Mutations in a nanobody designed against an archaeal DUF1844 domain-containing protein

Target, the DUF1844 domain-containing protein: MFQDKETETFFTVVHMFQRSAMANLGLLEHPEGGLKFNFSEAKDIIDILRMLQNKTQGNLDASAEAMLKGVISELQMQFMQGPKRKKRMEEEEANMQNVRQTFENPRQAPVEDVSSEE

Starting nanobody, numbered sequentially along the chain: DVQLVESGGGLVNPGGSLRLSCAASGRTFGIFSMGWFRQAPGKEREFVVAISRDGTTLDAVSLEGRFTISRDNAKNTVYLQINSLRPEDTAVYYCASWLLRLPTPSFAPKFVDYWGQGTLVTVSS

This is the structural model for those sequences.
Amino acid sequence: MFQDKETETFFTVVHMFQRSAMANLGLLEHPEGGLKFNFSEAKDIIDILRMLQNKTQGNLDASAEAMLKGVISELQMQFMQGPKRKKRMEEEEANMQNVRQTFENPRQAPVEDVSSEE
Amino acid sequence: DVQLVESGGGLVNPGGSLRLSCAASGRTFGIFSMGWFRQAPGKEREFVVAISRDGTTLDAVSLEGRFTISRDNAKNTVYLQINSLRPEDTAVYYCASWLLRLPTPSFAPKFVDYWGQGTLVTVSS
């Protein structure tokens, strides 16, 4: 539990930025829909959180300081893994398209095939 | 896009045990901390127990170790084992997930990212 109301409010703001960064790292539904990647935006958000960490140094209790450090560290790790996650997602989507196309192609018989008269 | 579905609730006698399950769907299950909250009639939703993706657990001290959480990442499922049930454990139990690391410095419900619909546990008096 947070020790006071201001610290709780501070982590409401941290939480908003955490979700925004994750949405730009393909880890949460993006506001524009679907899973998306914007590494430049994710980096900017992580930098905002690092700025907050620097500007609050000495003003957070030990528990709150550890929590903020943990949020930033997790986001940095997810940022570094972002390109691999994006590649995996693109491969999965290509496989889904191949399965879908295979299912539909057997139905398109040549027009000269008399079966299309039915 | 994480959906959480609880099951396993029901009526039990005092001193009994119950195992709740929470099936999670969605691409991002493995990056979330998972946990259980409960809400008795007329009360605020309160923290019960949590588990991180690496298996680290934390429970509310007032529950005296009667509640044990586990997770099966291959099945995208978390479990809550409730032992030595008491009438005051009667509540709707909610599966929850959130992005903050375990242990979290706050167990306030407002930091939970996804909630299940809940499953009712009734302990007869």

All structures and changes in binding were computed, and none was measured.

1. The first candidate, S106M in CDR3, was predicted to worsen binding. The parent's Ser106 lay against target Phe2, whereas the mutant could not be placed reliably on the target. The longer methionine may have been too large for this site.

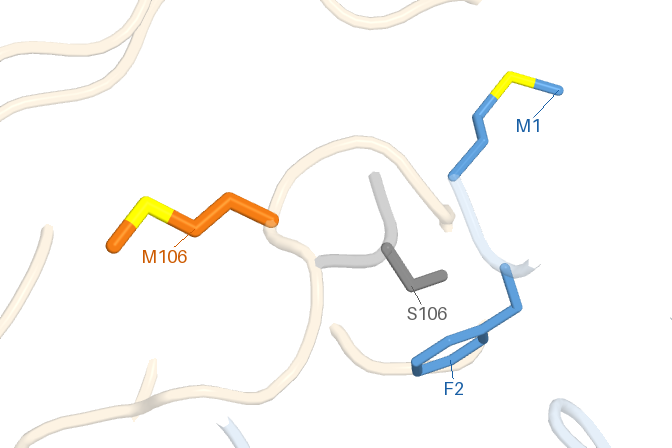
S106M overlaid on the parent's pose near target Met1 and Phe2, with the old side chain gray, the new one orange and target residues blue. Here and below, any dashes link polar atoms that lie close in one sampled model; some don't hold up in repeat predictions, and the text doesn't count them.

2. The T28W variant, in CDR1, looked neither better nor worse than the parent in the model. Tryptophan kept threonine's contact with target Leu27 and also reached target Arg85 and Met89. Binder Tyr114 met target Leu28, but binder Arg101 left target Gly70. The added surface brought no net benefit, and Thr28 was retained.

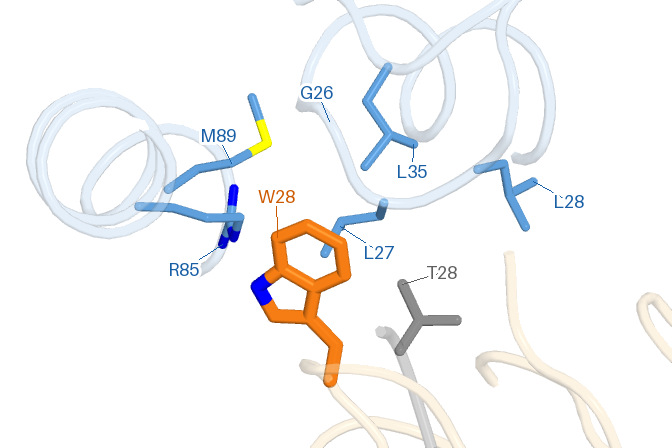
T28W with target Leu27, Arg85, Met89 and nearby residues.

3. A108V, in CDR3, left predicted potency about the same. Alanine and valine both only grazed target Glu8, so the extra methyl groups apparently had little to bury. Binder Arg101 again lost contact with target Gly70, and the mutation was not kept.

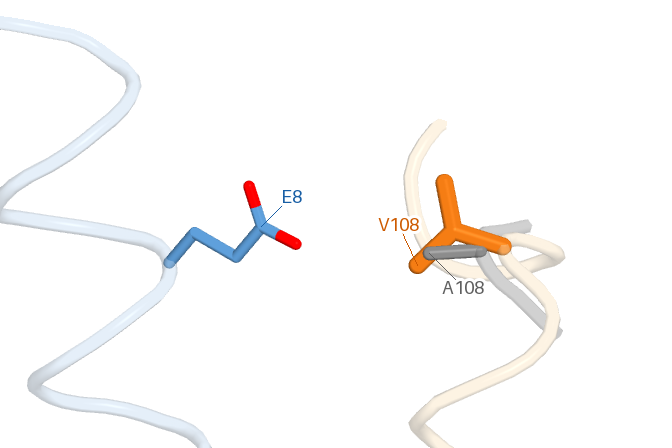
A108V beside target Glu8.

4. The CDR3 mutant L100R was classed as reducing predicted affinity. Leu100 had rested on target Met67, and no dependable complex emerged with arginine. A long, charged side chain was probably a poor replacement at this hydrophobic contact.

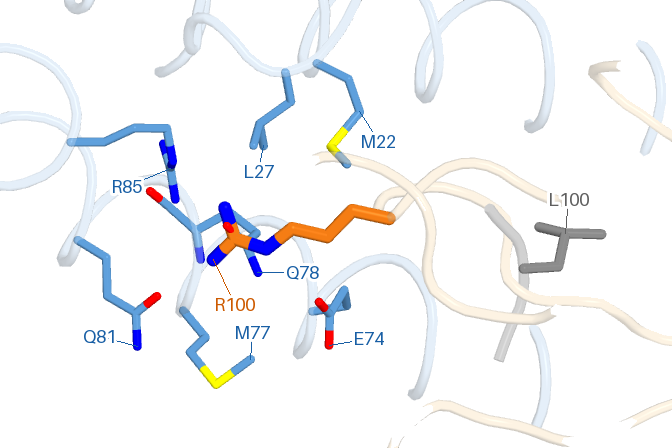
L100R overlaid on the parent's pose, with target residues including Met22, Leu27, Glu74 and Gln78.

5. Following S106Y, the nanobody was expected to bind more weakly. Serine had contacted target Phe2, but the tyrosine variant's position was uncertain. Together with S106M, this suggested limited room beside the target's N-terminus, even for a ring that might stack on phenylalanine.

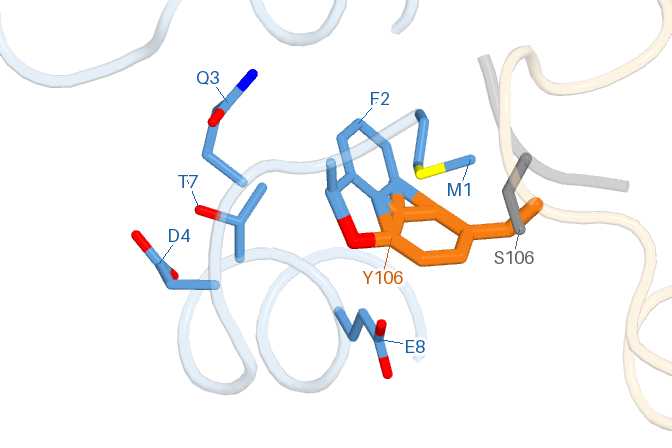
S106Y with target Met1, Phe2 and neighbouring N-terminal residues.

6. Checked in silico, P103G in CDR3 looked like an upgrade. Pro103 had no stable contact with the target; glycine brushed target Met67, and binder Thr104 now lay against target Met1. Removing the proline ring may have let the loop settle against the surface. This candidate became the parent.

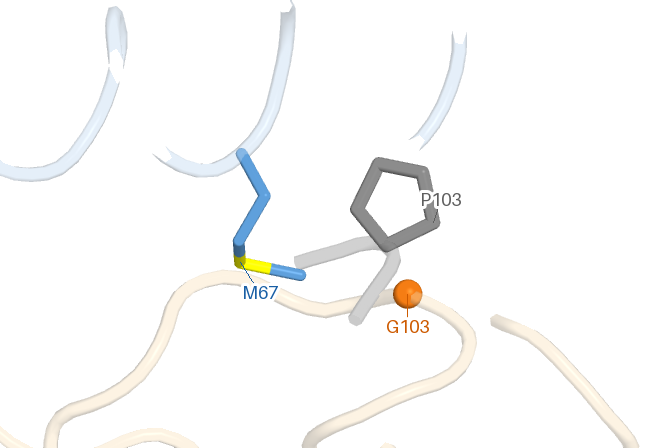
P103G near target Met67, with the earlier binder overlaid on the variant's pose.

7. The next candidate, T104P in CDR3, had little effect on predicted binding. Proline contacted target Met1 as threonine had, and binder Tyr114 gained a contact with target Leu28. The Met1 contact apparently did not need a hydroxyl group. Thr104 stayed.

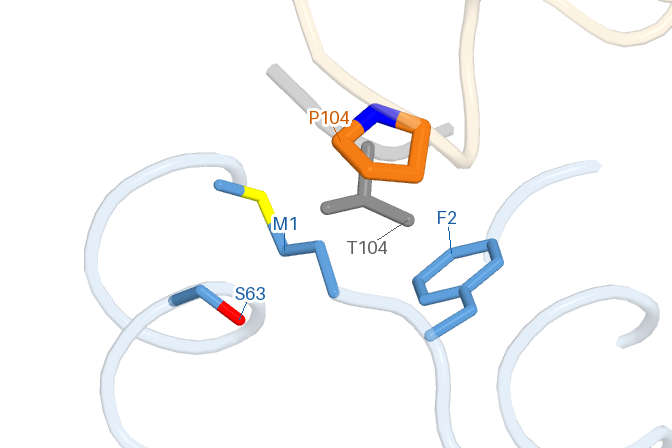
T104P with target Met1, Phe2 and Ser63.

8. The variant combining R53S in CDR2 with D113G in CDR3 looked like a far worse binder in the model. In the parent, Arg53 formed a salt bridge with target Glu74, while Asp113 formed one with target Arg19 and hydrogen-bonded to target His15. The mutant gave no trustworthy binding geometry. Loss of charge pairing was a likely cause, although neither mutation was tested alone.

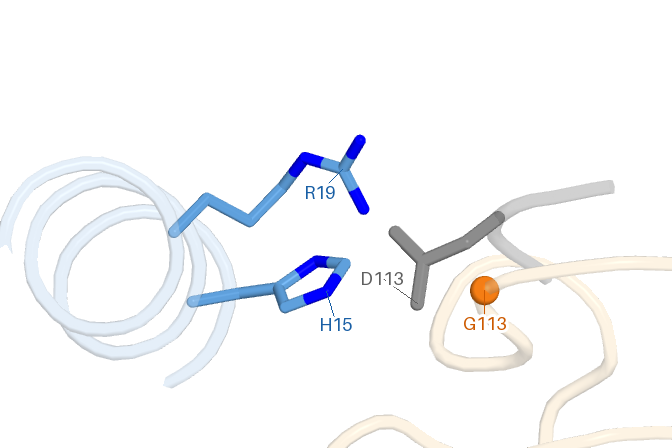
D113G with target His15 and Arg19.

9. R27V in CDR1, together with G103Y in CDR3, rendered the binder less potent by prediction. Binder Arg27 had lain against target Leu35 and paired with target Glu92, and Gly103 had skimmed target Met67. The mutant's placement was unresolved. Either the lost charge or the added bulk could have been responsible.

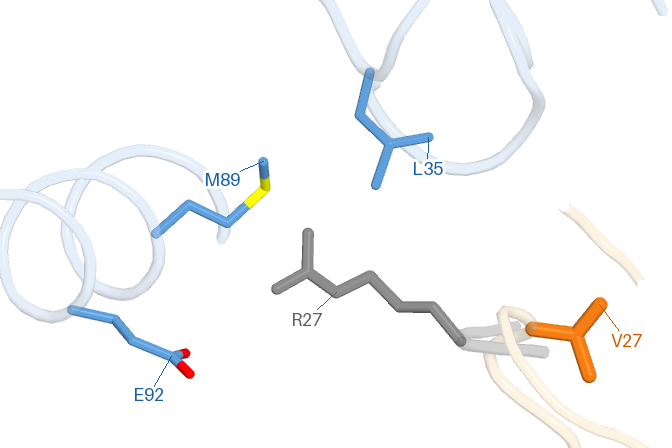
R27V with target Leu35, Met89 and Glu92.

10. G103R was classed as strongly reducing predicted affinity. Glycine had made only glancing contact with target Met67, and arginine yielded no reliable complex. Since glycine had also outperformed proline, this position seemed to favor minimal size or backbone freedom.

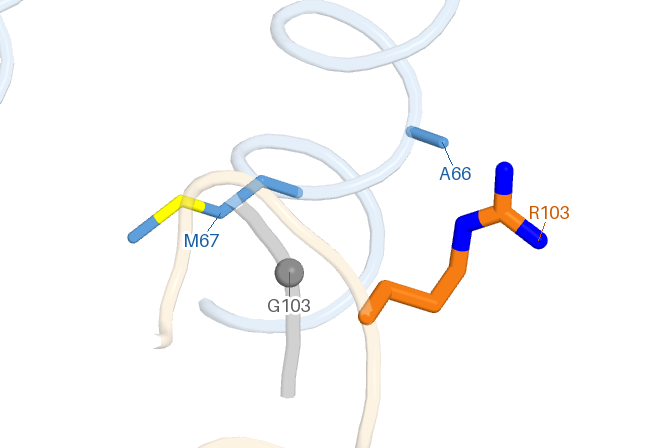
G103R beside target Ala66 and Met67.

11. Following T28F in CDR1 and F111Y in CDR3, modelled binding was much weaker. Binder Thr28 had contacted target Leu27 and hydrogen-bonded to its backbone, while Phe111 sat against target Glu8, Phe11, Thr12 and His15. The mutant could not be positioned with certainty. The earlier tolerance of tryptophan at position 28 cast suspicion on the tyrosine, but that result came from a different parent.

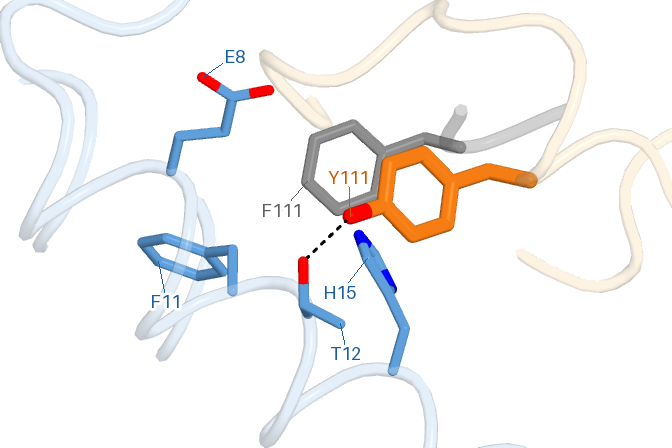
F111Y with target Glu8, Phe11, Thr12 and His15.

12. Evaluated computationally, F111L alone looked like a large downgrade. Phenylalanine had covered the helical surface formed by target Glu8, Phe11, Thr12 and His15, and leucine gave no convincing bound arrangement. Hydrophobicity alone seemed insufficient at a site suited to a flat aromatic ring.

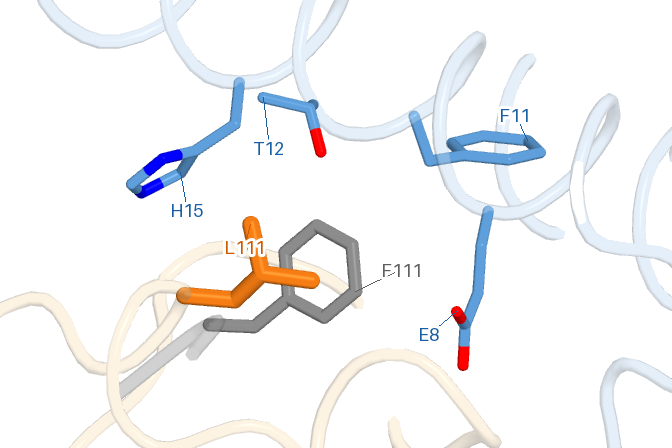
F111L with target Glu8, Phe11, Thr12 and His15.

13. The CDR3 pair L100A and F111Y was predicted to worsen binding greatly. In this parent, Leu100 lightly touched target His15, Gln18, Met67 and Val71, and Phe111 occupied its site beside target Phe11 and His15. The mutant complex was poorly defined. Both candidates containing Tyr111 had fared badly, consistent with little tolerance for its hydroxyl, although each carried a second mutation.

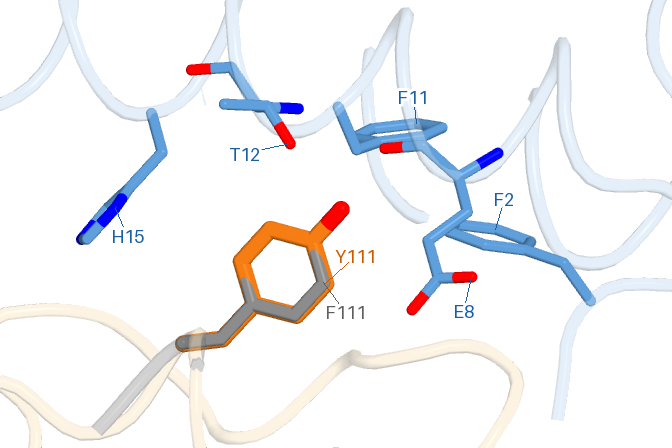
F111Y overlaid on the parent's pose, with target Phe2, Glu8, Phe11, Thr12 and His15.

14. The F111S variant was modelled as a far poorer binder than the parent. Serine removed the ring that had lain against target Glu8, Phe11, Thr12 and His15, and no credible placement remained. As with leucine, the result pointed to phenylalanine's size and shape as important.

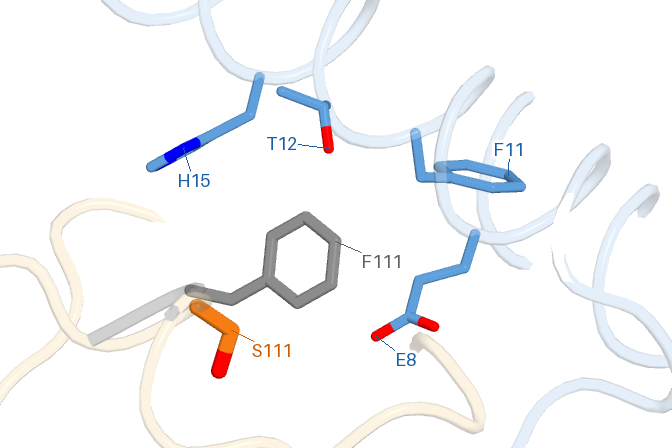
F111S overlaid on the parent's pose, with target Glu8, Phe11, Thr12 and His15.

15. L102W, in CDR3, lowered predicted potency. Leu102 had only just reached target Met67, and the tryptophan variant's binding mode was uncertain. So slight a contact did not explain the loss; the large ring may have disturbed the loop's shape.

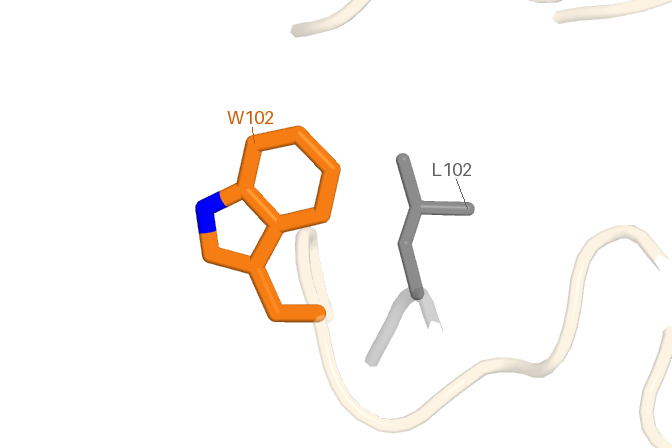
L102W, with no target residue close enough to be drawn.

16. The CDR3 mutant R101P was classed as greatly enhancing predicted affinity. Arginine had contacted only target Gly70, whereas proline nestled against target Met67, Gly70 and Val71. Glycine leaves an opening on a helix surface, which the compact ring probably filled while also stiffening the binder's loop. Binder Thr104 and Pro105 lost their respective contacts with target Met1 and Phe2. This candidate became the parent.

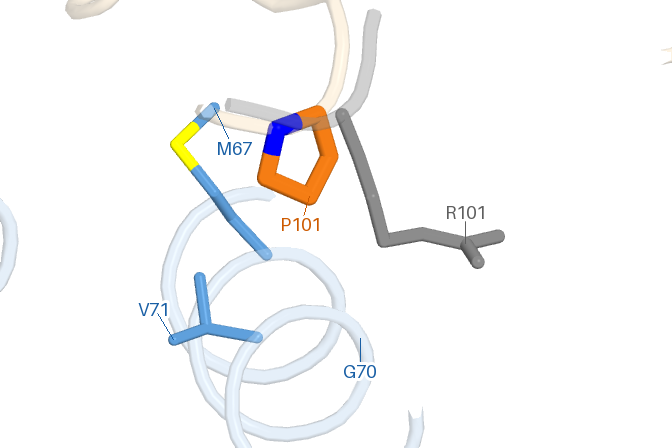
R101P with target Met67, Gly70 and Val71.

17. Following I31F in CDR1 and P101V in CDR3, the nanobody was expected to bind far more weakly. Binder residue 31 exchanged target Leu27 for Met22 and Gln78, and Val101 kept target Gly70 but lost Met67 and Val71. Binder Leu99 gained target Met22, while binder Arg27 left target Leu35. The reduced packing at position 101 fitted a preference for proline, but I31F may also have contributed.

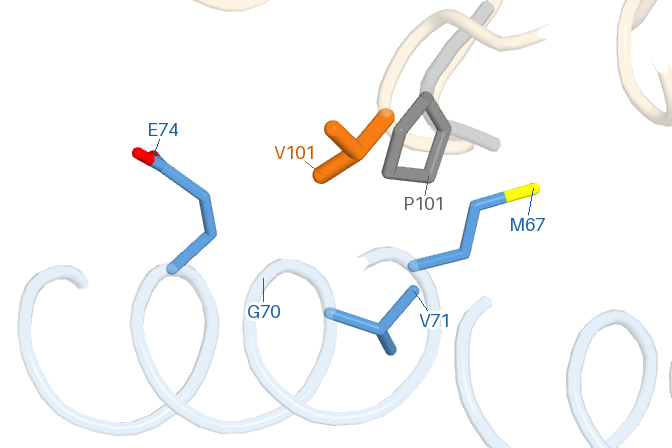
P101V with target Met67, Gly70, Val71 and Glu74.

18. Checked in silico, W98T with P105G, both in CDR3, looked like an improvement. Trp98 had no persistent target contact, while threonine grazed target His15. Pro105 had lain against target Phe11 and Met67, while glycine only brushed Met1 and Phe2. Binder Leu99 gained packing against target Gln18 and Arg19, and Thr104 regained target Met1. Binder Arg27 left target Leu35, and Lys110 lost its hydrogen bond to target Thr12. The smaller residues may have let the loop reseat, though their separate effects were unknown. Both were kept.

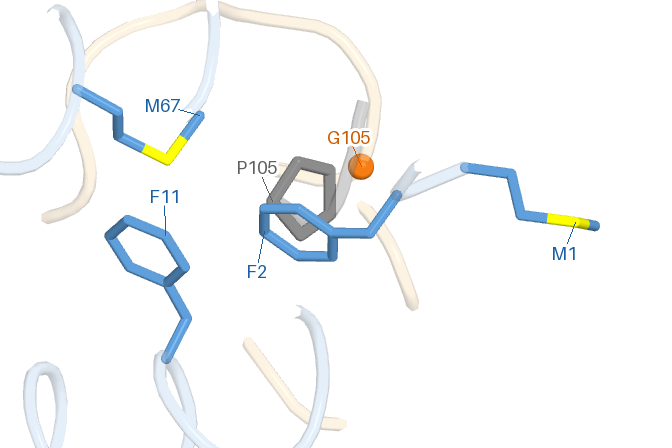
P105G with target Met1, Phe2, Phe11 and Met67.

The best design carried W98T, R101P, P103G and P105G. It had a confidently modelled interface and was predicted to bind far better than the starting nanobody.

Final sequence: DVQLVESGGGLVNPGGSLRLSCAASGRTFGIFSMGWFRQAPGKEREFVVAISRDGTTLDAVSLEGRFTISRDNAKNTVYLQINSLRPEDTAVYYCASTLLPLGTGSFAPKFVDYWGQGTLVTVSS

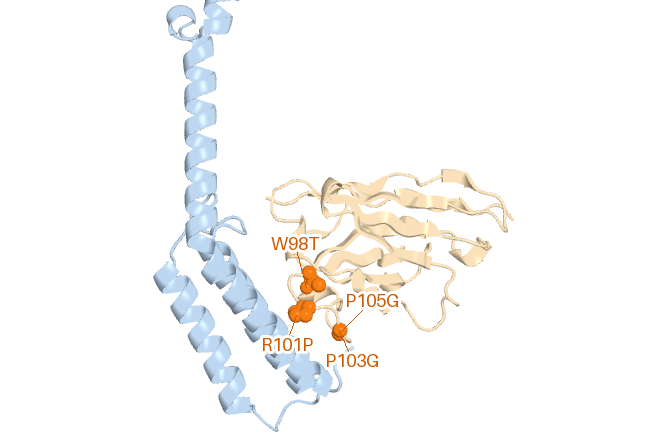
The final complex, with the target pale blue, the binder pale orange and side chains that differ from the start shown as orange spheres.

The predictions favored an interface carried mainly by CDR3. The clearest preferences were phenylalanine at binder position 111, against target Phe2, Glu8, Phe11, Thr12 and His15, and proline at 101, against target Met67, Gly70 and Val71. Binder Leu99, which was never mutated, packed against target Gln18, Arg19 and Met22 and made a backbone hydrogen bond to Gln18. Binder Leu100 contacted target His15, while binder Thr28 and Ile31 covered target Leu27.

The models also favored retaining complementary charges: binder Asp113 with target Arg19, Arg53 with target Glu74, and Arg27 with target Glu92, although these were removed only in double mutants. Glycine was preferred at binder position 103, as was the combination of Thr98 and Gly105. The predictions argued against replacing Phe111, placing arginine at 100, 101 or 103, and enlarging Leu102 or Ser106. Extra bulk at 28 or 108 brought no predicted gain.